# Fitting a minibinder to a CYTH domain protein

The starting design is an 88-residue minibinder that rests its second and fourth helices against a CYTH domain-containing protein from Candidatus Saccharibacteria.

Target sequence: MSSESVKDIEVELRTYDVDGDALRATLRTLGAVSLGELVFKRAVLDVYPADPNKWIRVRSNGIETTLAVKQRGTATEMDGEIEERVESFETTLQLLASLGFEPRSVQESRSDIYTIDGTEVSIDTWPGLKELLEIEAKDTHASVGERTATIYKVAEKLGIPVEALTTESIEQRYMDTLGIDVKTTSLTFDTL

Starting binder: SKSRLEEAKELLEEMARDADPGTPIEYVIEEEKDSPALKRILGGEEEEELDEEDERQLEGLLDALEMFFGKDDPRVQRLKQLIEEGRQ

The predicted pose of the binder on its target:
Amino acid sequence: MSSESVKDIEVELRTYDVDGDALRATLRTLGAVSLGELVFKRAVLDVYPADPNKWIRVRSNGIETTLAVKQRGTATEMDGEIEERVESFETTLQLLASLGFEPRSVQESRSDIYTIDGTEVSIDTWPGLKELLEIEAKDTHASVGERTATIYKVAEKLGIPVEALTTESIEQRYMDTLGIDVKTTSLTFDTL
Amino acid sequence: SKSRLEEAKELLEEMARDADPGTPIEYVIEEEKDSPALKRILGGEEEEELDEEDERQLEGLLDALEMFFGKDDPRVQRLKQLIEEGRQ
């Protein structure tokens, strides 16, 4: 079956403004498996000369860093991506800066990641926001209802009422609480 | 008289309206109110049997609704009854 199907939709729910240390203690008591903390970094840069259909991206998840040139397809050109693994987000940005390329924005976040009962639970830190909780059901063969019920069961174990769970995006949260348009503003721990 | 499938859809739509827009339970209801599993068990096709995936989908829907609206919500209880009757 052609698949923009339901099975490709991630089901993850959030609750904002949590007590992360209390949640970490509860996760340990429940026997959740810690996968450690990941540090996420992303930078988008213009090419030279500027081209609305082509851009440079440097992205790290704390384990791998990649440098890519991406191209949006046009009437005469296909979509394209050239991507290479690199060792360091910071050094790659320094190299690009020496060549005259500066990022439009840089975004940082941290996730302290656990697994429990078929879910991935993270306690996330974003610049300028209090800690937040995400719960993602990982079984893509399960229905949306099944995955949501699984998330609700884990939330109850964590002492999070199911009505406190939301699908509100981080982008919307920045706009609603800080008046920040994340497309035009860097999100870094040094500046927020 | 109203069919079981029609009654189930009305209950689900009522529950979605009572949930605030954009809530997780609203998304579950919108995704599943027209699901093949619900149609098979309530749609009157006498010779179709539910498979294990259909049963899990129906149980997941009911679990999510019960956890959000409460186990004593009369709409949740009626929907559970309709589904059980469809198994018979």
């Amino acid at each position: 079956m052609s698949s923009e199907s339901v099975k490709d939709i991630e089901v993850e729910l959030r609750t904002y403004d949590v007590d992360g240390d209390a949640l970490r203690a509860t996760l340990r008591t429940l026997g959740a498996v810690s996968l450690g903390e990941l540090v996420f970094k992303r930078a988008v840069l213009d090419v030279y000369p500027a081209d609305p259909n082509k851009w440079i991206r440097v992205r790290s998840n704390g384990i791998e860093t990649t440098l890519a040139v991406k191209q949006r397809g046009t009437a005469t050109e296909m979509d394209g991506e050239i991507e290479e693994r690199v060792e360091s987000f910071e050094t790659t940005l320094q190299l690009l800066a020496s060549l005259g390329f500066e990022p439009r924005s840089v975004q940082e976040s941290r996730s302290d990641i656990y697994t429990i009962d078929g879910t991935e639970v993270s306690i996330d830190t974003w610049p300028g926001l209090k800690e937040l909780l995400e719960i993602e059901a990982k079984d893509t063969h399960a229905s949306v209802g099944e995955r949501t019920a699984t998330i609700y069961k884990v939330a109850e174990k964590l002492g999070i009422p199911v009505e406190a769970l939301t699908t509100e995006s981080i982008e919307q949260r920045y706009m609603d609480t800080l008046g920040i348009d994340v497309k035009t503003t860097s999100l870094t721990f040094d500046t927020l | 008289s109203k069919s079981r499938l029609e009654e189930a859809k009305e209950l689900l739509e009522e529950m979605a309206r009572d949930a605030d827009p954009g809530t997780p339970i609203e998304y579950v209801i919108e995704e599943e109110k027209d699901s093949p599993a619900l149609k098979r068990i309530l749609g009157g096709e006498e010779e179709e049997e539910l498979d294990e995936e259909d049963e899990r989908q129906l149980e997941g829907l009911l679990d999510a609704l019960e956890m959000f609206f409460g186990k004593d919500d009369p709409r949740v209880q009626r929907l559970k009854q309709l589904i059980e009757e469809g198994r018979q």

Most contacts fall on the target helix that includes G145, A149 and K153, and on S143 just before it. The start of binder helix 2 and the preceding loop reach the target's L13, T166 and T167.

Structures and outcomes here are computed, with each verdict resting on a prediction model's score for the interface and not on an experiment. Each variant is built on, and compared with, the best design so far, called the current lead.

## Helix 2 and its surroundings

What does T23S do in the binder loop before helix 2? The modelled interface improves, and this variant becomes the current lead. Serine keeps threonine's hydroxyl and drops its methyl group, but neither residue touches the target consistently, so the contacts do not explain the gain.

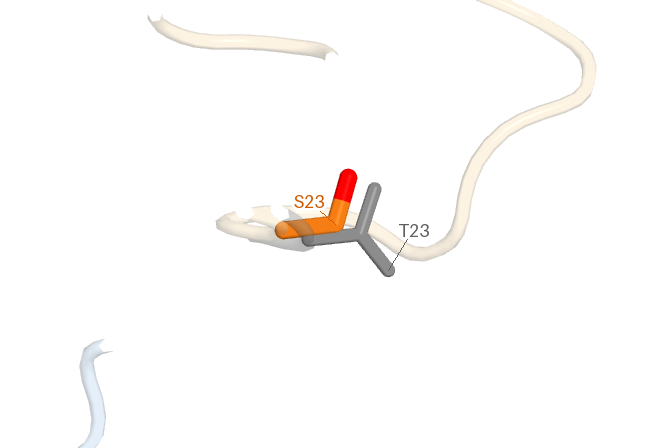
T23S has no target residue near enough to draw; close-ups show the old side chain in gray, the new in orange and target residues in blue. These views use one predicted model apiece and draw its polar contacts as dashes; only those that persist from model to model count as bonds in the text.

How does E32D, a shorter acid in helix 2, fare? It is far inferior by the score and is dropped. Glutamate hydrogen-bonds to the target's S143 and the backbone of G145, where the start of a helix offers a natural site for a negative charge. With aspartate, the binder cannot be placed reliably, perhaps because this design depends on glutamate's reach.

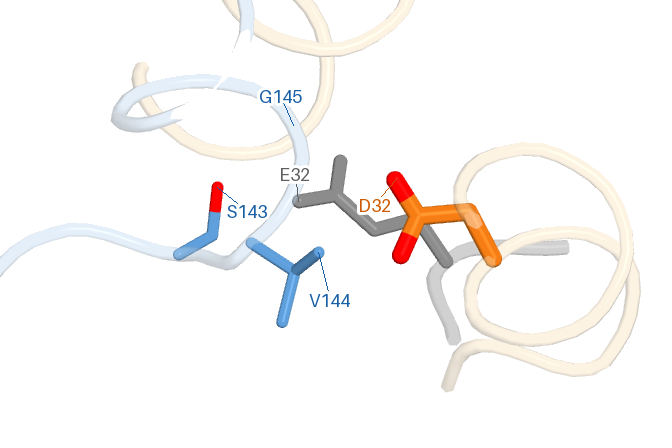
E32D beside target residues S143, V144 and G145.

What happens when P24L in helix 2 is paired with R40K in helix 3? The pair is predicted to stabilize the complex, and both edits are kept. Proline lay against the target's L13 and T166, whereas leucine meets V11, L13 and T148. Binder A64 also gains target T148, while binder G22 loses its backbone hydrogen bond to target T167. Position 40 has no lasting contact either way, so leucine's hydrophobic packing is a plausible cause, but the edits were not tested separately.

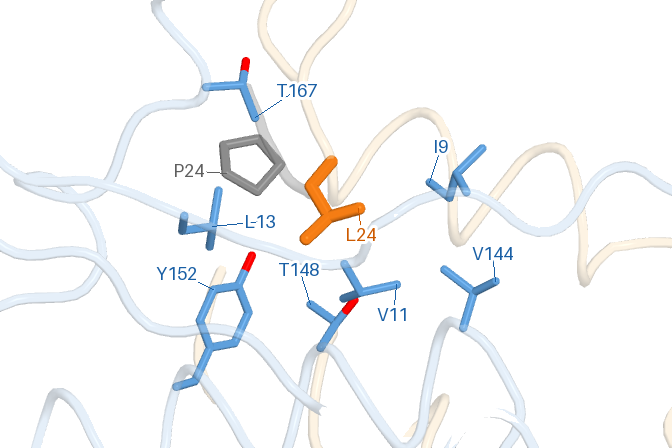
P24L among target residues including V11, L13, T148 and T167.

## Along the target helix

What follows from A64I in helix 4? The modelled interface deteriorates sharply, so alanine stays. Its methyl group fits against the target's T148 and A149, while the isoleucine variant has no dependable binding arrangement. There is probably too little room for a branched side chain.

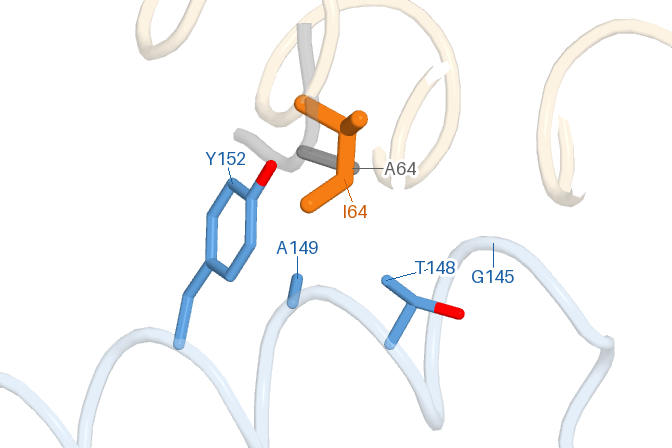
A64I facing target residues G145, T148, A149 and Y152.

What if E32R reverses the charge at binder position 32? This is predicted to destabilize the complex greatly and is discarded. Where glutamate bonded to the target's S143 and G145, the prediction now leaves the binder's placement uncertain. A long, positive side chain likely suits the start of a helix poorly, since the exposed backbone NH groups there need acceptors.

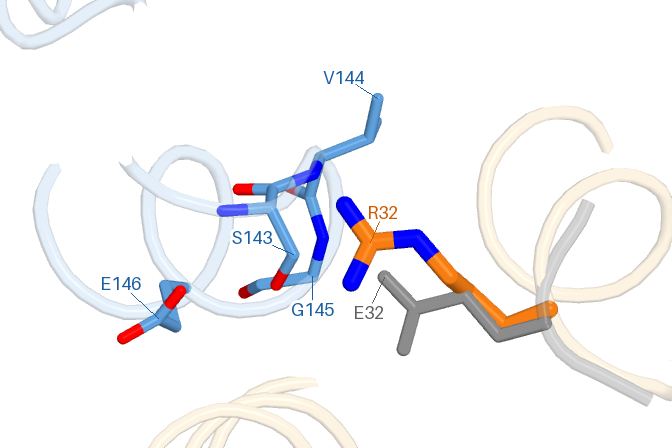
E32R, laid onto the earlier design's pose, near target residues S143 through E146.

## The target's loop, helix and strand

How does G22N play out in the binder loop? The variant is superior by the score and takes over as the current lead. Glycine only grazed the target's T167, but asparagine hydrogen-bonds to it through the backbone, including a backbone-to-backbone link. Binder L24 trades target V11 and T148 for T167, and binder I25 gains target Y152. Replacing flexible glycine may settle the loop into a shape suited to this pairing.

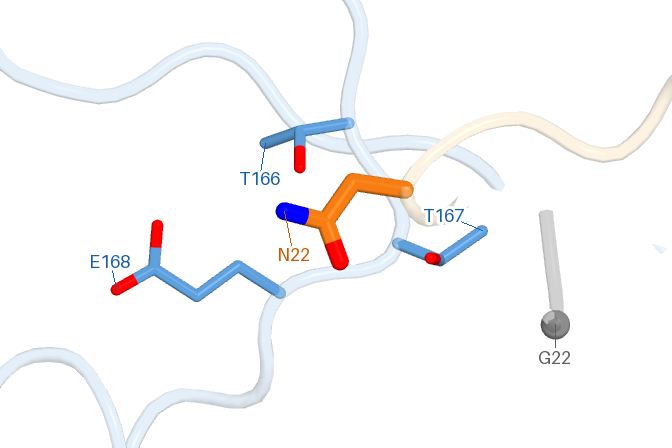
G22N, with the old binder laid onto the new pose, beside target residues T166, T167 and E168.

And what of G60V, which replaces a glycine in helix 4? The result is far inferior by the score, and glycine is retained. G60 just brushes the target's G145, E146 and A149, and with valine no convincing complex emerges. The helices probably pass too closely to admit the added bulk, so light contact need not mean spare room.

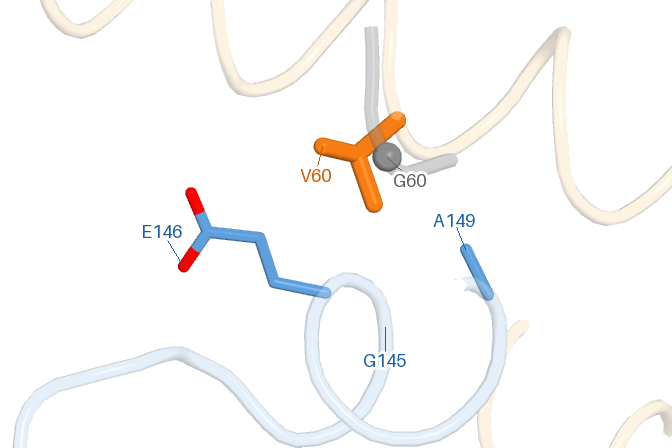
G60V opposite target residues G145, E146 and A149.

What does an aromatic ring, L24Y, do at the start of helix 2? The modelled interface deteriorates, and leucine stays. Tyrosine keeps the target's L13 and T167 and adds V11 on the strand, while binder A64 gains target Y152. However, binder I25, V28 and A64 lose target Y152, G145 and T148, respectively. The ring may win its local contact by shifting the packing elsewhere.

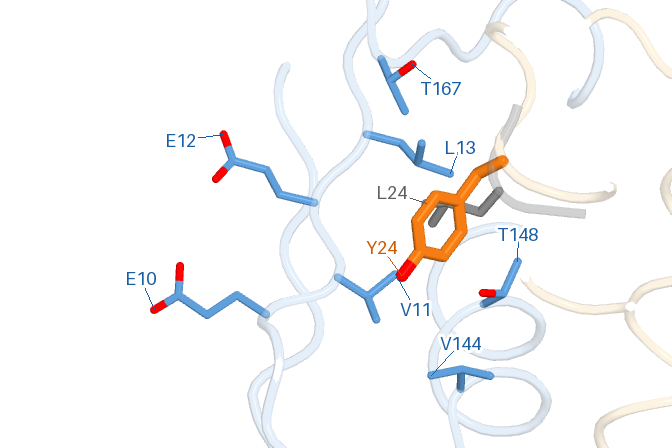
L24Y among target residues including V11, L13, T148 and T167.

## Polar and charged positions around the interface

How do E32D and the helix 4 edit M67Q behave together? They are predicted to destabilize the complex severely, and neither is kept. Aspartate loses the hydrogen bonds to the target's S143 and G145. Glutamine touches target Y152 but not K153, whereas the less polar methionine covered both. Binder I25 and A64 also lose target Y152 and A149, respectively. This variant alone cannot divide the blame between the edits.

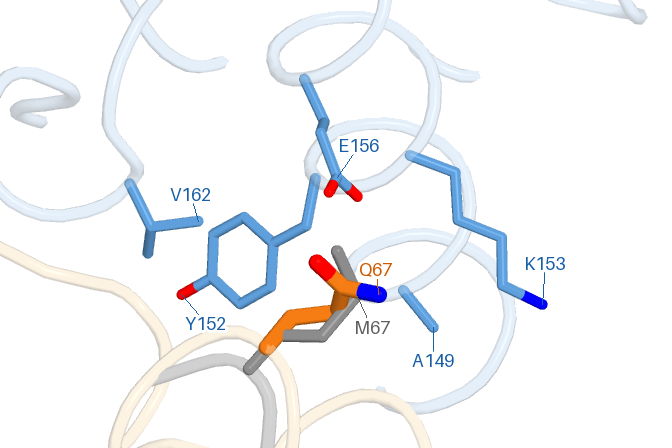
M67Q near target residues including Y152, K153 and E156.

What comes of putting a positive charge in the binder loop with N22K? The modelled interface is essentially unchanged, so asparagine remains. Lysine preserves the backbone hydrogen bonds to the target's T167 and adds a salt bridge to E168. Backbone pairing seems to be what matters here, and a salt bridge may add little when water competes for both charges.

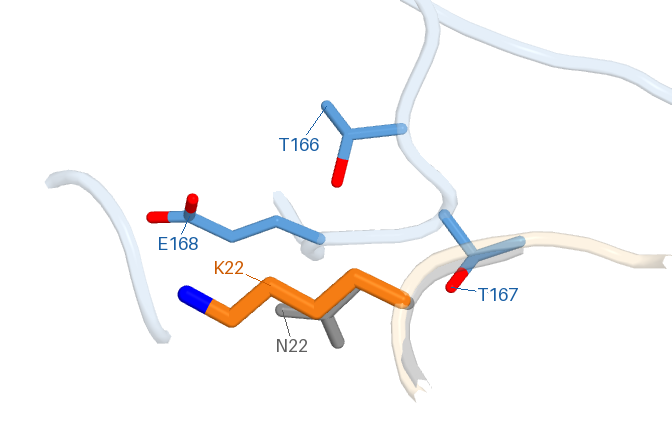
N22K alongside target residues T166, T167 and E168.

What if D63W exchanges an acid in helix 4 for a large ring? The variant is inferior by the score and is set aside. Tryptophan still lies against the target's K153 and reaches A149, but cannot form aspartate's salt bridge with K153. Binder E31 gains target V144, while binder A64 and F68 lose target A149 and Y152, respectively. Both the missing charge pair and the disturbed neighbors could contribute.

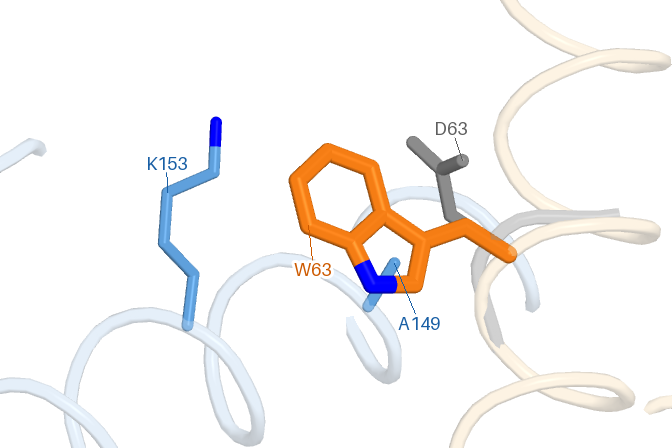
D63W next to target residues A149 and K153.

How does E32D fare alone on the current lead? This time it is about level by the score, and it is not adopted. The hydrogen bonds to the target's S143 and G145 disappear, and binder I25 and Y27 lose target Y152 and V144, respectively. Edits kept since its first test may have made the binder less reliant on glutamate. The result also suggests that the paired variant suffered from M67Q, either alone or in combination with E32D.

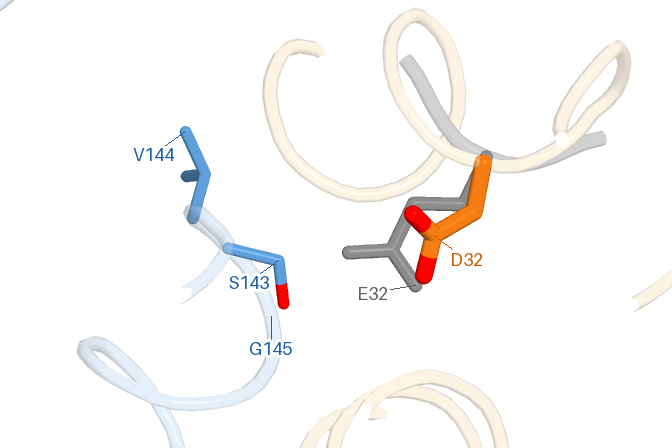
E32D with target residues S143, V144 and G145.

## The contact face of helix 4

What is the effect of swapping one positive residue for another with R56K? Predicted stability hardly moves, and arginine stays. Its salt bridge with the target's E146 gives way to a glancing contact from lysine, and binder D63 loses its packing against target K153. That bridge to E146 appears to contribute little.

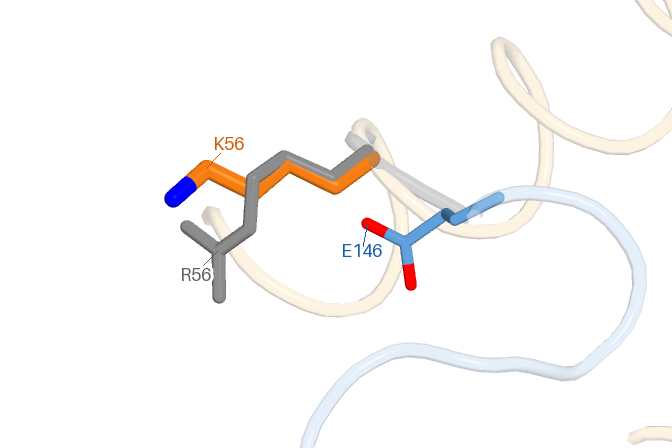
R56K near target residue E146.

What about Q57M, which replaces an amide with a nonpolar side chain? The modelled interface holds about steady, leaving the current lead in place. Glutamine and methionine both rest against the target's S143, suggesting that their similar length matters more than polarity.

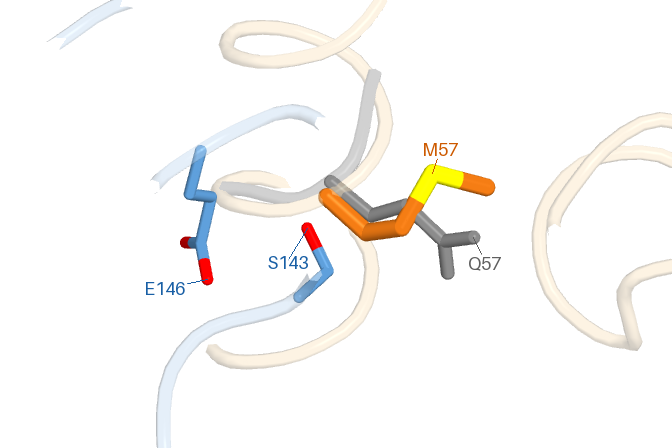
Q57M beside target residues S143 and E146.

How does the complex respond to M67Y? The variant is comparable by the score, and methionine is retained. Tyrosine preserves the packing against the target's Y152 and K153 and adds a hydrogen bond to E156. Binder L24 and F68 gain target T148 and V162, respectively, while binder D63 loses its packing against target K153. Unlike glutamine, tyrosine may supply enough nonpolar surface to stand in for methionine, though its extra contacts bring no clear benefit.

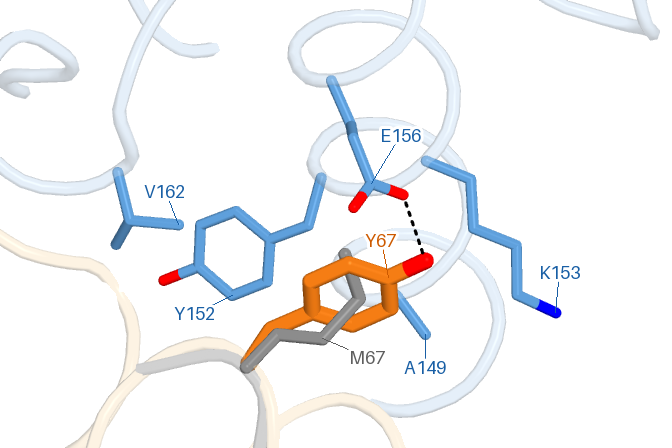
M67Y among target residues including Y152, K153, E156 and V162.

## The whole interface

The best design carries G22N, T23S, P24L and R40K. It is far superior to the start by the score, and its interface is predicted with confidence.

Final binder: SKSRLEEAKELLEEMARDADPNSLIEYVIEEEKDSPALKKILGGEEEEELDEEDERQLEGLLDALEMFFGKDDPRVQRLKQLIEEGRQ

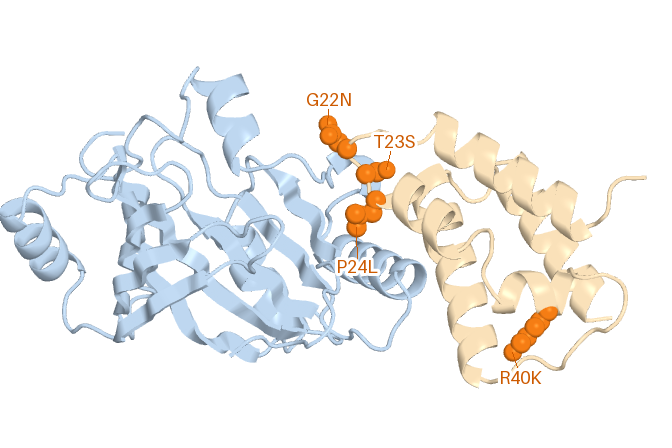
The final complex, with the target in pale blue, the binder in pale orange and side chains that differ from the start as orange spheres.

The predictions favor a binder that engages the target's helix together with the neighboring strand and loop. Binder position 22 should pair its backbone with target T167, as both asparagine and lysine do. Leucine is preferred to tyrosine at position 24, against target L13, while binder I25, Y27, V28 and F68 supply hydrophobic packing along the target helix. Position 67 suits methionine or tyrosine, covering target Y152 and K153.

Among polar residues, the predictions favor binder D63 opposite target K153, and E32 as the most dependable partner for target S143 and G145. Binder positions 56 and 57 tolerate the similarly sized replacements tried. The edits to avoid are arginine at 32, tryptophan at 63, glutamine at 67 alongside aspartate at 32, and branched side chains in place of binder G60 and A64, whose small size appears to let the helices meet.